Client: A phenylalanine sits in a loop at the site on my target, a flatworm non-specific serine/threonine protein kinase.

Target: MFMKFNTCREARSVIEQIALSLAAAESALQFEHRDLHWHNVLVRPTRQSKLRYRVGGVSYAVFTEGIQVTIIDFTVSRLCHEGNIVYVDMSESPEIFECEGDYQFDIYRIMRENNGNDWRPFHPSSNLYWLHYLMGKLLNETSYPRRDPDSQPVESELRALYDMVLAGDYNSATQLVSSSFYFDSCRIG

Starting minibinder: MDRELIENFARRLARVYRSDGDTREERVRITLEFAEYLDPLELIAVASILFAAFANAARRERRRRR

The two are predicted to dock like this:
Amino acid sequence: MFMKFNTCREARSVIEQIALSLAAAESALQFEHRDLHWHNVLVRPTRQSKLRYRVGGVSYAVFTEGIQVTIIDFTVSRLCHEGNIVYVDMSESPEIFECEGDYQFDIYRIMRENNGNDWRPFHPSSNLYWLHYLMGKLLNETSYPRRDPDSQPVESELRALYDMVLAGDYNSATQLVSSSFYFDSCRIG
Amino acid sequence: MDRELIENFARRLARVYRSDGDTREERVRITLEFAEYLDPLELIAVASILFAAFANAARRERRRRR
Repeated sequence: MFMKFNTCREARSVIEQIALSLAAAESALQFEHRDLHWHNVLVRPTRQSKLRYRVGGVSYAVFTEGIQVTIIDFTVSRLCHEGNIVYVDMSESPEIFECEGDYQFDIYRIMRENNGNDWRPFHPSSNLYWLHYLMGKLLNETSYPRRDPDSQPVESELRALYDMVLAGDYNSATQLVSSSFYFDSCRIG
Repeated sequence: MDRELIENFARRLARVYRSDGDTREERVRITLEFAEYLDPLELIAVASILFAAFANAARRERRRRR
């Protein structure tokens, strides 16, 4: 997205909102976004101090830092609704797998490899690859000019999570938020 | 939930999806407008169902015309 950030606490809030949004949608809908590149995450001001998420019977809360994430552009997303699988057969658009030059384009090929070019089944690990991509943009390609005493600890925690998202044997955003020590502080029930 | 609100969202998105050219900016505007009123899971489900329906219809049309 294209909002200017000032503090790494804002980046933490965005990452937590994305992870919990994906986990809630996985749990409720067997959701895969399948195209969650940088421009499909919108950030807007909010007066709410906290946002709440429900993931498989467990409640989580995130401090907003005055900003709220909206995930958009579900043109190739996959979900289960009232017993029906809703999806787009991406094998019919092979040109997307030919693009290069950014991690985004590798993710389309990774999804195809992991699902065997069968786009109907639920493969929630795709949501983790997109989360990892977005974290990389926030941590490696975004500047946070306002520094305060908790900036370094927050950055260190986010960097540790970034390293573990793909390395830590998680298969879904749901598993990430329910099993990672990082999200223990977000859990409220 | 609020069935009229969900139907209005779907109708607004369908109209834009059918229009010519790059529809992204308008789709974003409508999504953000309704994000103020719809539960996030409802918004995701409605948008995903609608876009899959349009994608499948377009594929069916291309196969008939070939």

How are mutations to the binder judged?

Consultant: Each effect reflects how a predicted interface scores, so structures and outcomes alike are computed, not measured. Every design is compared with the parent sequence, the best so far.

Client: What does R27->N + F51->L + A55->V do?

Consultant: It is predicted to be deleterious. L51 still lies against target F74 and T75, and V55 against target V88, but N27 gives up the salt bridge to target D73, a plausible cost.

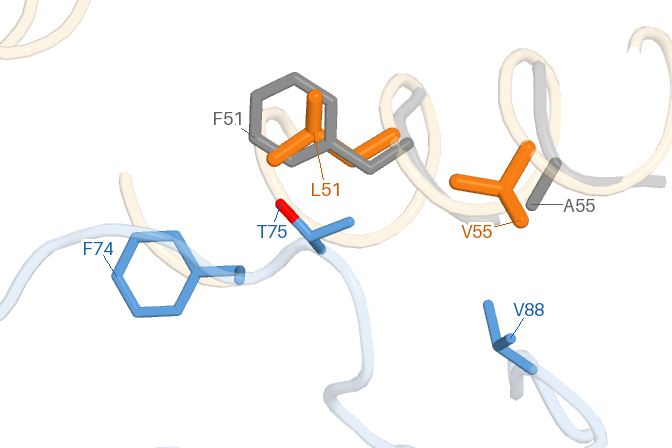
F51->L + A55->V by target F74, T75 and V88, with old side chains gray, new ones orange and target residues blue. Here and below, any dashes link polar atoms that lie close in one sampled model; the text goes by what most predictions agree on, which may be fewer bonds.

Client: And R27->K + L43->Y + S48->W?

Consultant: The modelled interface deteriorates sharply. K27 keeps the charge but not the bridge to target D73. Y43 leaves target F74 for T70 and I71, while W48 leaves target L79 for A25, F31, I71 and F74. The binder shifts, perhaps to accommodate the rings.

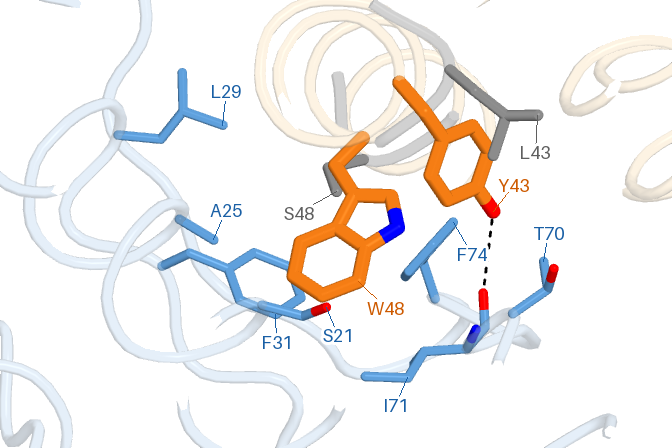
S48->W + L43->Y near target F31, I71 and F74, with the old binder overlaid on the new pose.

Client: What about S48->W + I49->Y?

Consultant: That is inferior by the score. W48 extends from target L79 to H81, N84 and V86, but Y49 only grazes target H81, whereas isoleucine rested against both H81 and V86. Binder R24 also loses its hydrogen bond to target N40.

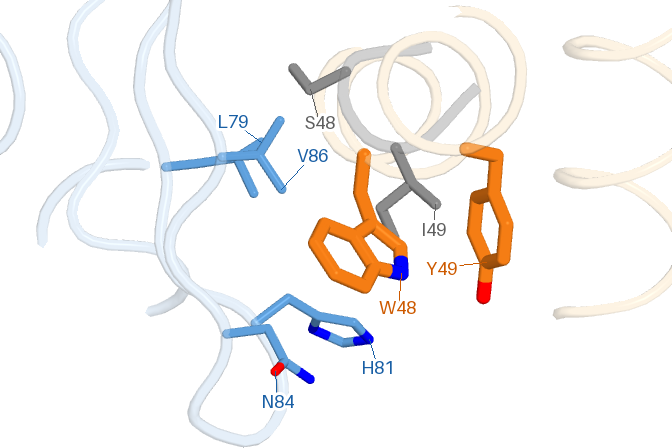
S48->W + I49->Y near target L79, H81 and V86, with the old binder overlaid on the new pose.

Client: A35->S + S48->K?

Consultant: Expect it to hurt badly. S35 gains a hydrogen bond to target R44, and K48 bonds to the backbone of target F74, T75 and S77. However, binder L43 and F51 lose target F74, so the long lysine may crowd this loop.

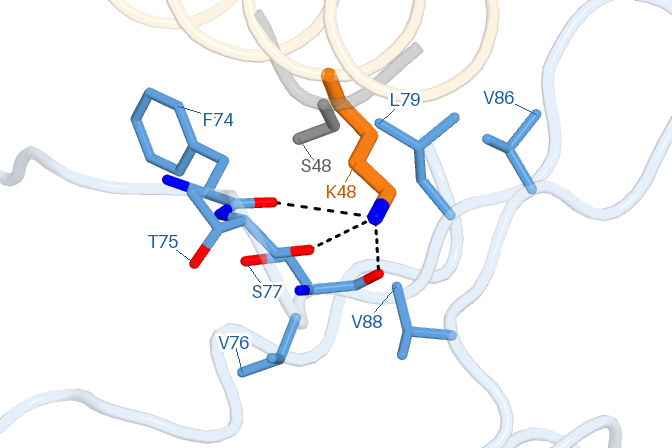
S48->K beside target F74, T75 and S77.

Client: How does L41->Y + I44->Y + A45->Q fare?

Consultant: It is far inferior by the score, and the binder cannot be placed reliably. L41 and I44 previously covered target A25, A28, L29, F31 and F74. Polar groups may suit that greasy patch poorly, though no mutation is isolated.

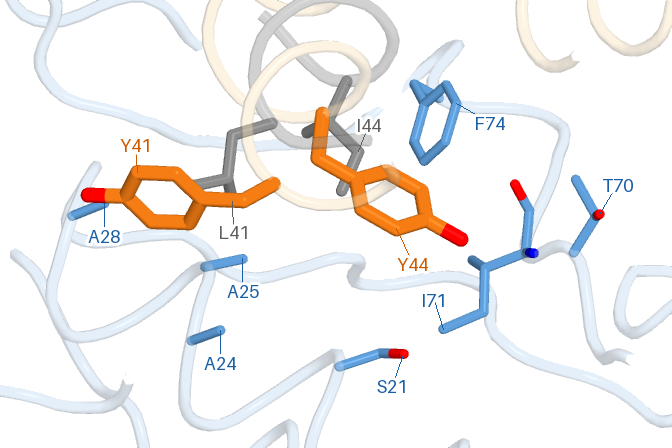
I44->Y + L41->Y, overlaid on the earlier pose, near target A25, A28 and F74.

Client: F51->E + A55->E?

Consultant: The modelled interface improves, and this becomes the parent sequence. E51 keeps the ring's contacts with target F74 and T75 and adds a hydrogen bond to the F74 backbone, despite the like charge of target D73 nearby. E55 stays against target V88, and binder N56 now bonds to the backbone of target Y87. These bonds may explain the gain.

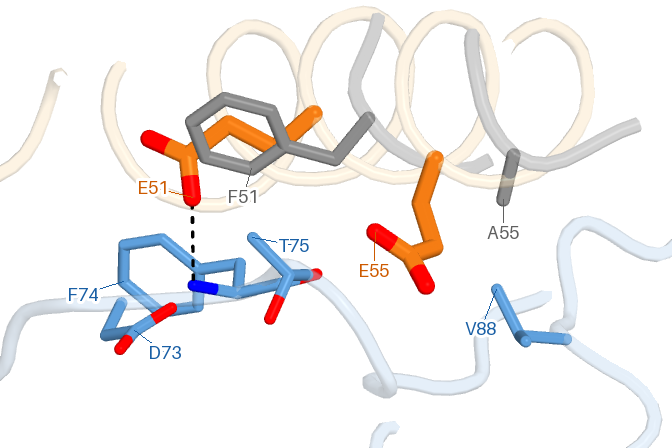
F51->E + A55->E with target D73, F74, T75 and V88.

Client: A35->P + E36->Y + R59->N?

Consultant: The prediction is strongly deleterious, with no dependable placement. The mutations remove E36's salt bridge to target R44 and R59's side chain from target V88 and S93. Proline may also disturb the binder's second helix.

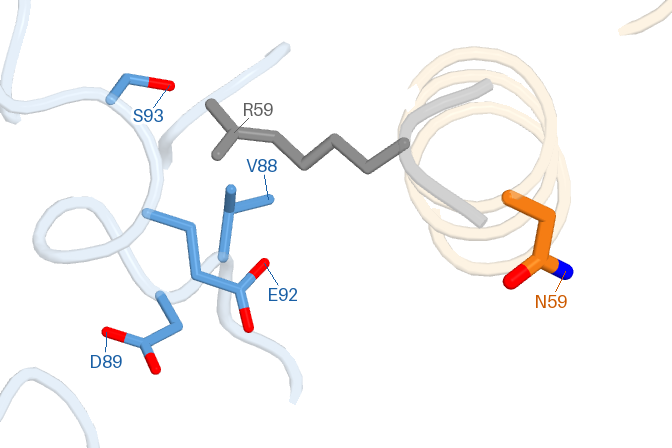
R59->N, overlaid on the earlier pose, near target V88, E92 and S93.

Client: What happens with R24->P + L41->F + R63->K?

Consultant: The modelled interface deteriorates greatly. K63 retains the bridge to target E92, and F41 keeps target A24 and A28. The likelier cause is P24, which forfeits arginine's bonds to target H39, N40 and D73. Binder R27 loses its bridge to D73 too.

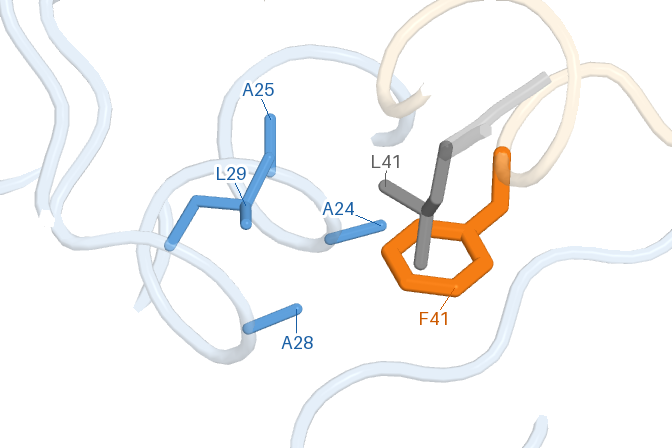
L41->F against target A24, A25 and A28.

Client: L32->P + E51->A?

Consultant: This is expected to hurt severely, and the binder's position becomes uncertain. L32 nestled among target L42, R44 and T70, where proline probably distorts the binder helix. Alanine also cannot replace E51's side-chain bond to the target loop.

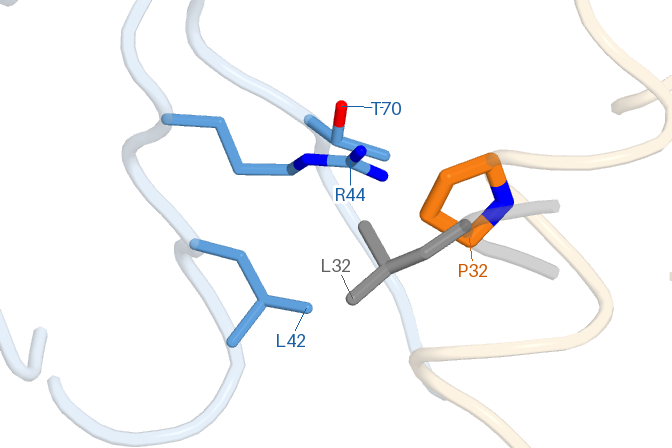
L32->P by target L42, R44 and T70.

Client: I44->M + R59->T?

Consultant: The pair is predicted to be neutral. M44 holds target F74 and trades F31 for I71, staying in hydrophobic surroundings. T59 exchanges target V88 and S93 for E92, so arginine seems dispensable here. The parent sequence stays.

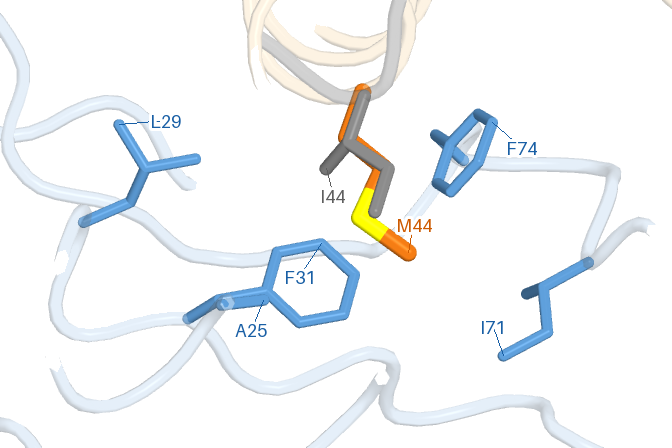
I44->M among target F31, I71 and F74.

Client: V28->F + A35->E + E51->P?

Consultant: That ranks far inferior by the score, without a trustworthy docking position. V28 touched target I72, A35 skimmed target T70, and E51 bonded to target F74. Bulk at 28 or proline in the third helix could be responsible.

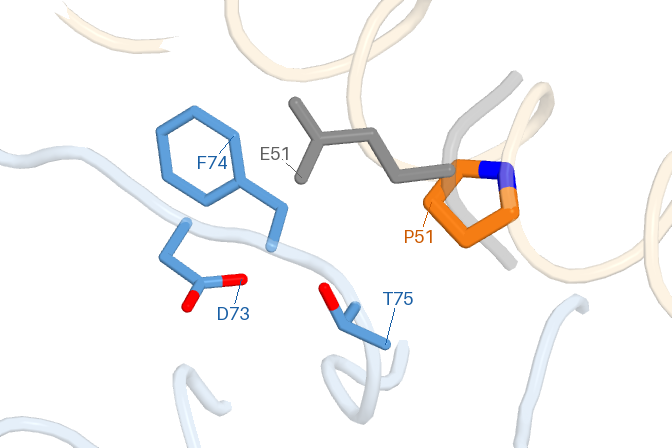
E51->P beside target D73, F74 and T75.

Client: L41->F + A52->N?

Consultant: The modelled interface is essentially unchanged, so neither is kept. F41 trades target A24 and A25 for L29. N52 reaches further than alanine, meeting target V86 and Y87 and bonding to the S77 backbone, without net benefit.

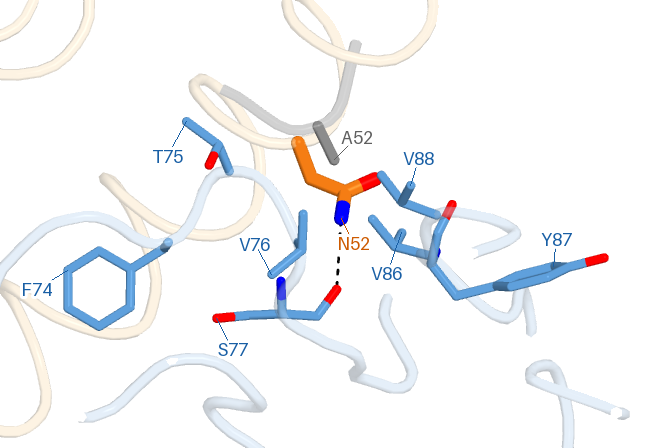
A52->N near target S77, V86 and Y87.

Client: A45->L + A52->V?

Consultant: This is predicted to be beneficial, and both join the parent sequence. L45 reaches beyond target L29 to L79 and H81. V52 settles against target V86, Y87 and V88, where alanine made only glancing contact. Modestly larger hydrophobic side chains probably fill spare room.

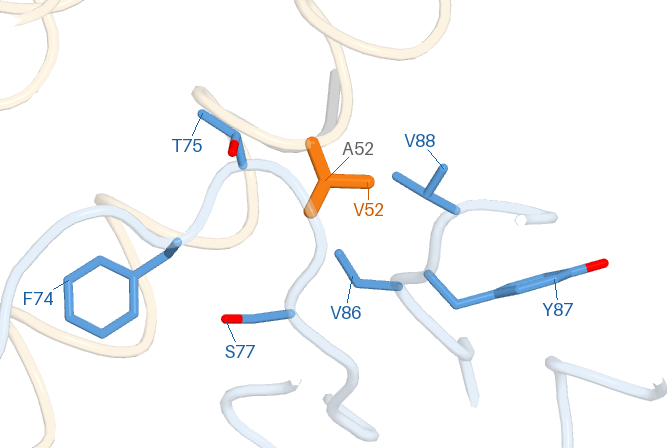
A52->V against target V86, Y87 and V88.

Client: Y17->M + E51->Q?

Consultant: They are level by the score and are not kept. Neither residue at 17 engages the target consistently. Q51 bonds to the backbone of target F74 and T75, suggesting that hydrogen bonding matters more here than negative charge.

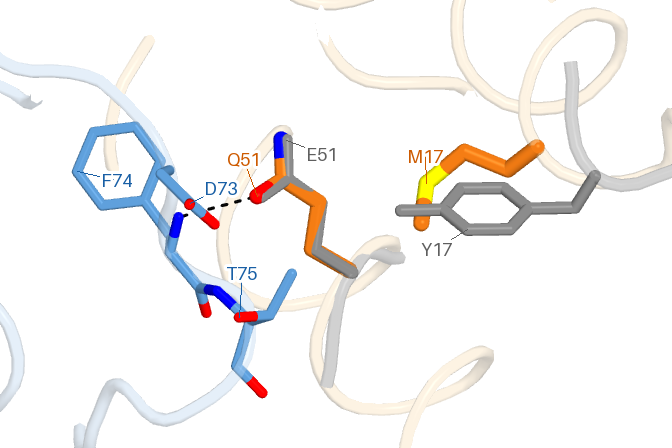
E51->Q + Y17->M, with target D73, F74 and T75.

Client: Y17->M + E25->R + V28->T?

Consultant: This is expected to help, and all three carry forward. T28 touches target I72 as valine did, while 17 and 25 make no lasting target contact before or after. Binder L41, I44 and S48 gain target L29, A25 and F74 respectively, but the mutated residues' own contacts don't explain the improvement.

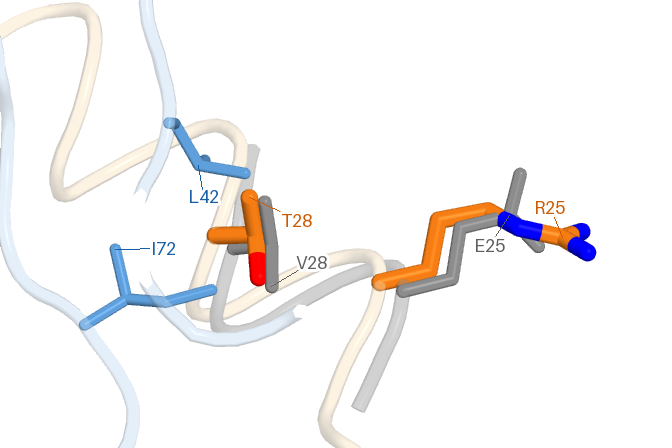
V28->T + E25->R, with target L42 and I72.

Client: L32->I + I44->W?

Consultant: The predicted effect is neutral, leaving the parent sequence in place. I32 keeps target L42 and R44 but loses T70. W44 retains isoleucine's partners and adds target S21, L22 and I71, so this patch apparently has room for a large ring.

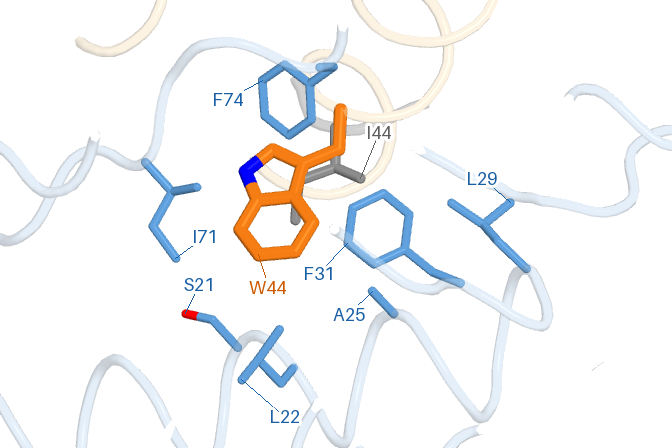
I44->W among target S21, L22, F31 and F74.

Client: L45->I + V52->F + R59->A?

Consultant: The modelled interface deteriorates steeply. I45 loses target H81, F52 trades target S77 for V88, and A59 lets go of the target. Binder N56 also loses its bond to target Y87, possibly because the ring crowds that loop.

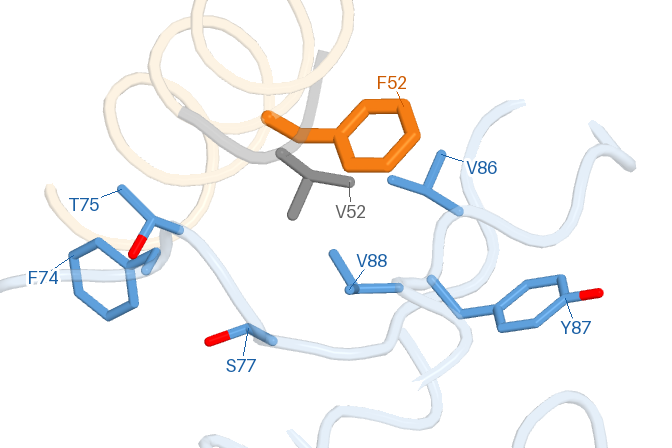
V52->F by target S77, V86, Y87 and V88.

Client: Which design is best overall?

Consultant: The one carrying Y17->M + E25->R + V28->T + A45->L + F51->E + A52->V + A55->E. It is far superior to the start by the score, with a confidently predicted interface.

Its sequence: MDRELIENFARRLARVMRSDGDTRRERTRITLEFAEYLDPLELILVASILEVAFENAARRERRRRR

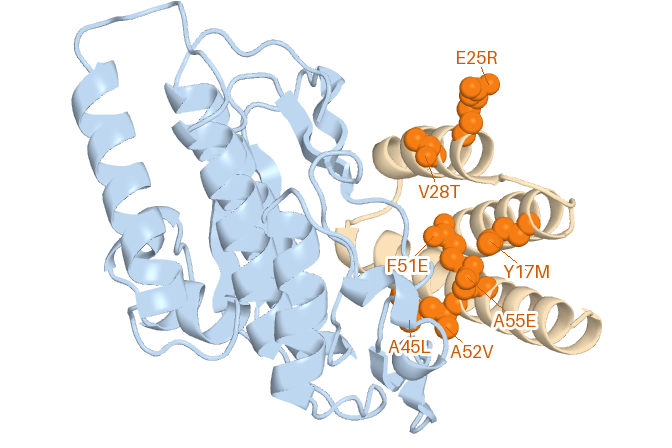
The final complex, with the target pale blue, the binder pale orange and the changed side chains as orange spheres.

Client: What does this target want from a binder?

Consultant: The predictions favor a hydrophobic core with polar anchors around it. Binder 41, 44 and 45 want nonpolar side chains over target A25, A28, L29, F31 and F74, with some freedom of size at 41 and 44. Leucine suits binder 32 against target L42 and T70, and valine suits 52 against target V86 and Y87.

They also favor binder R24 and R27 at target D73, with binder E36 facing target R44 and a positive residue at 63 facing target E92. Glutamate or glutamine at 51 and asparagine at 56 can bond to the target's loop backbone.

Avoid helix prolines, large residues at 48, tyrosines at 41 and 44 together, and probably rings at 28 and 52. These mutations all came in combinations, so their individual effects remain inferred.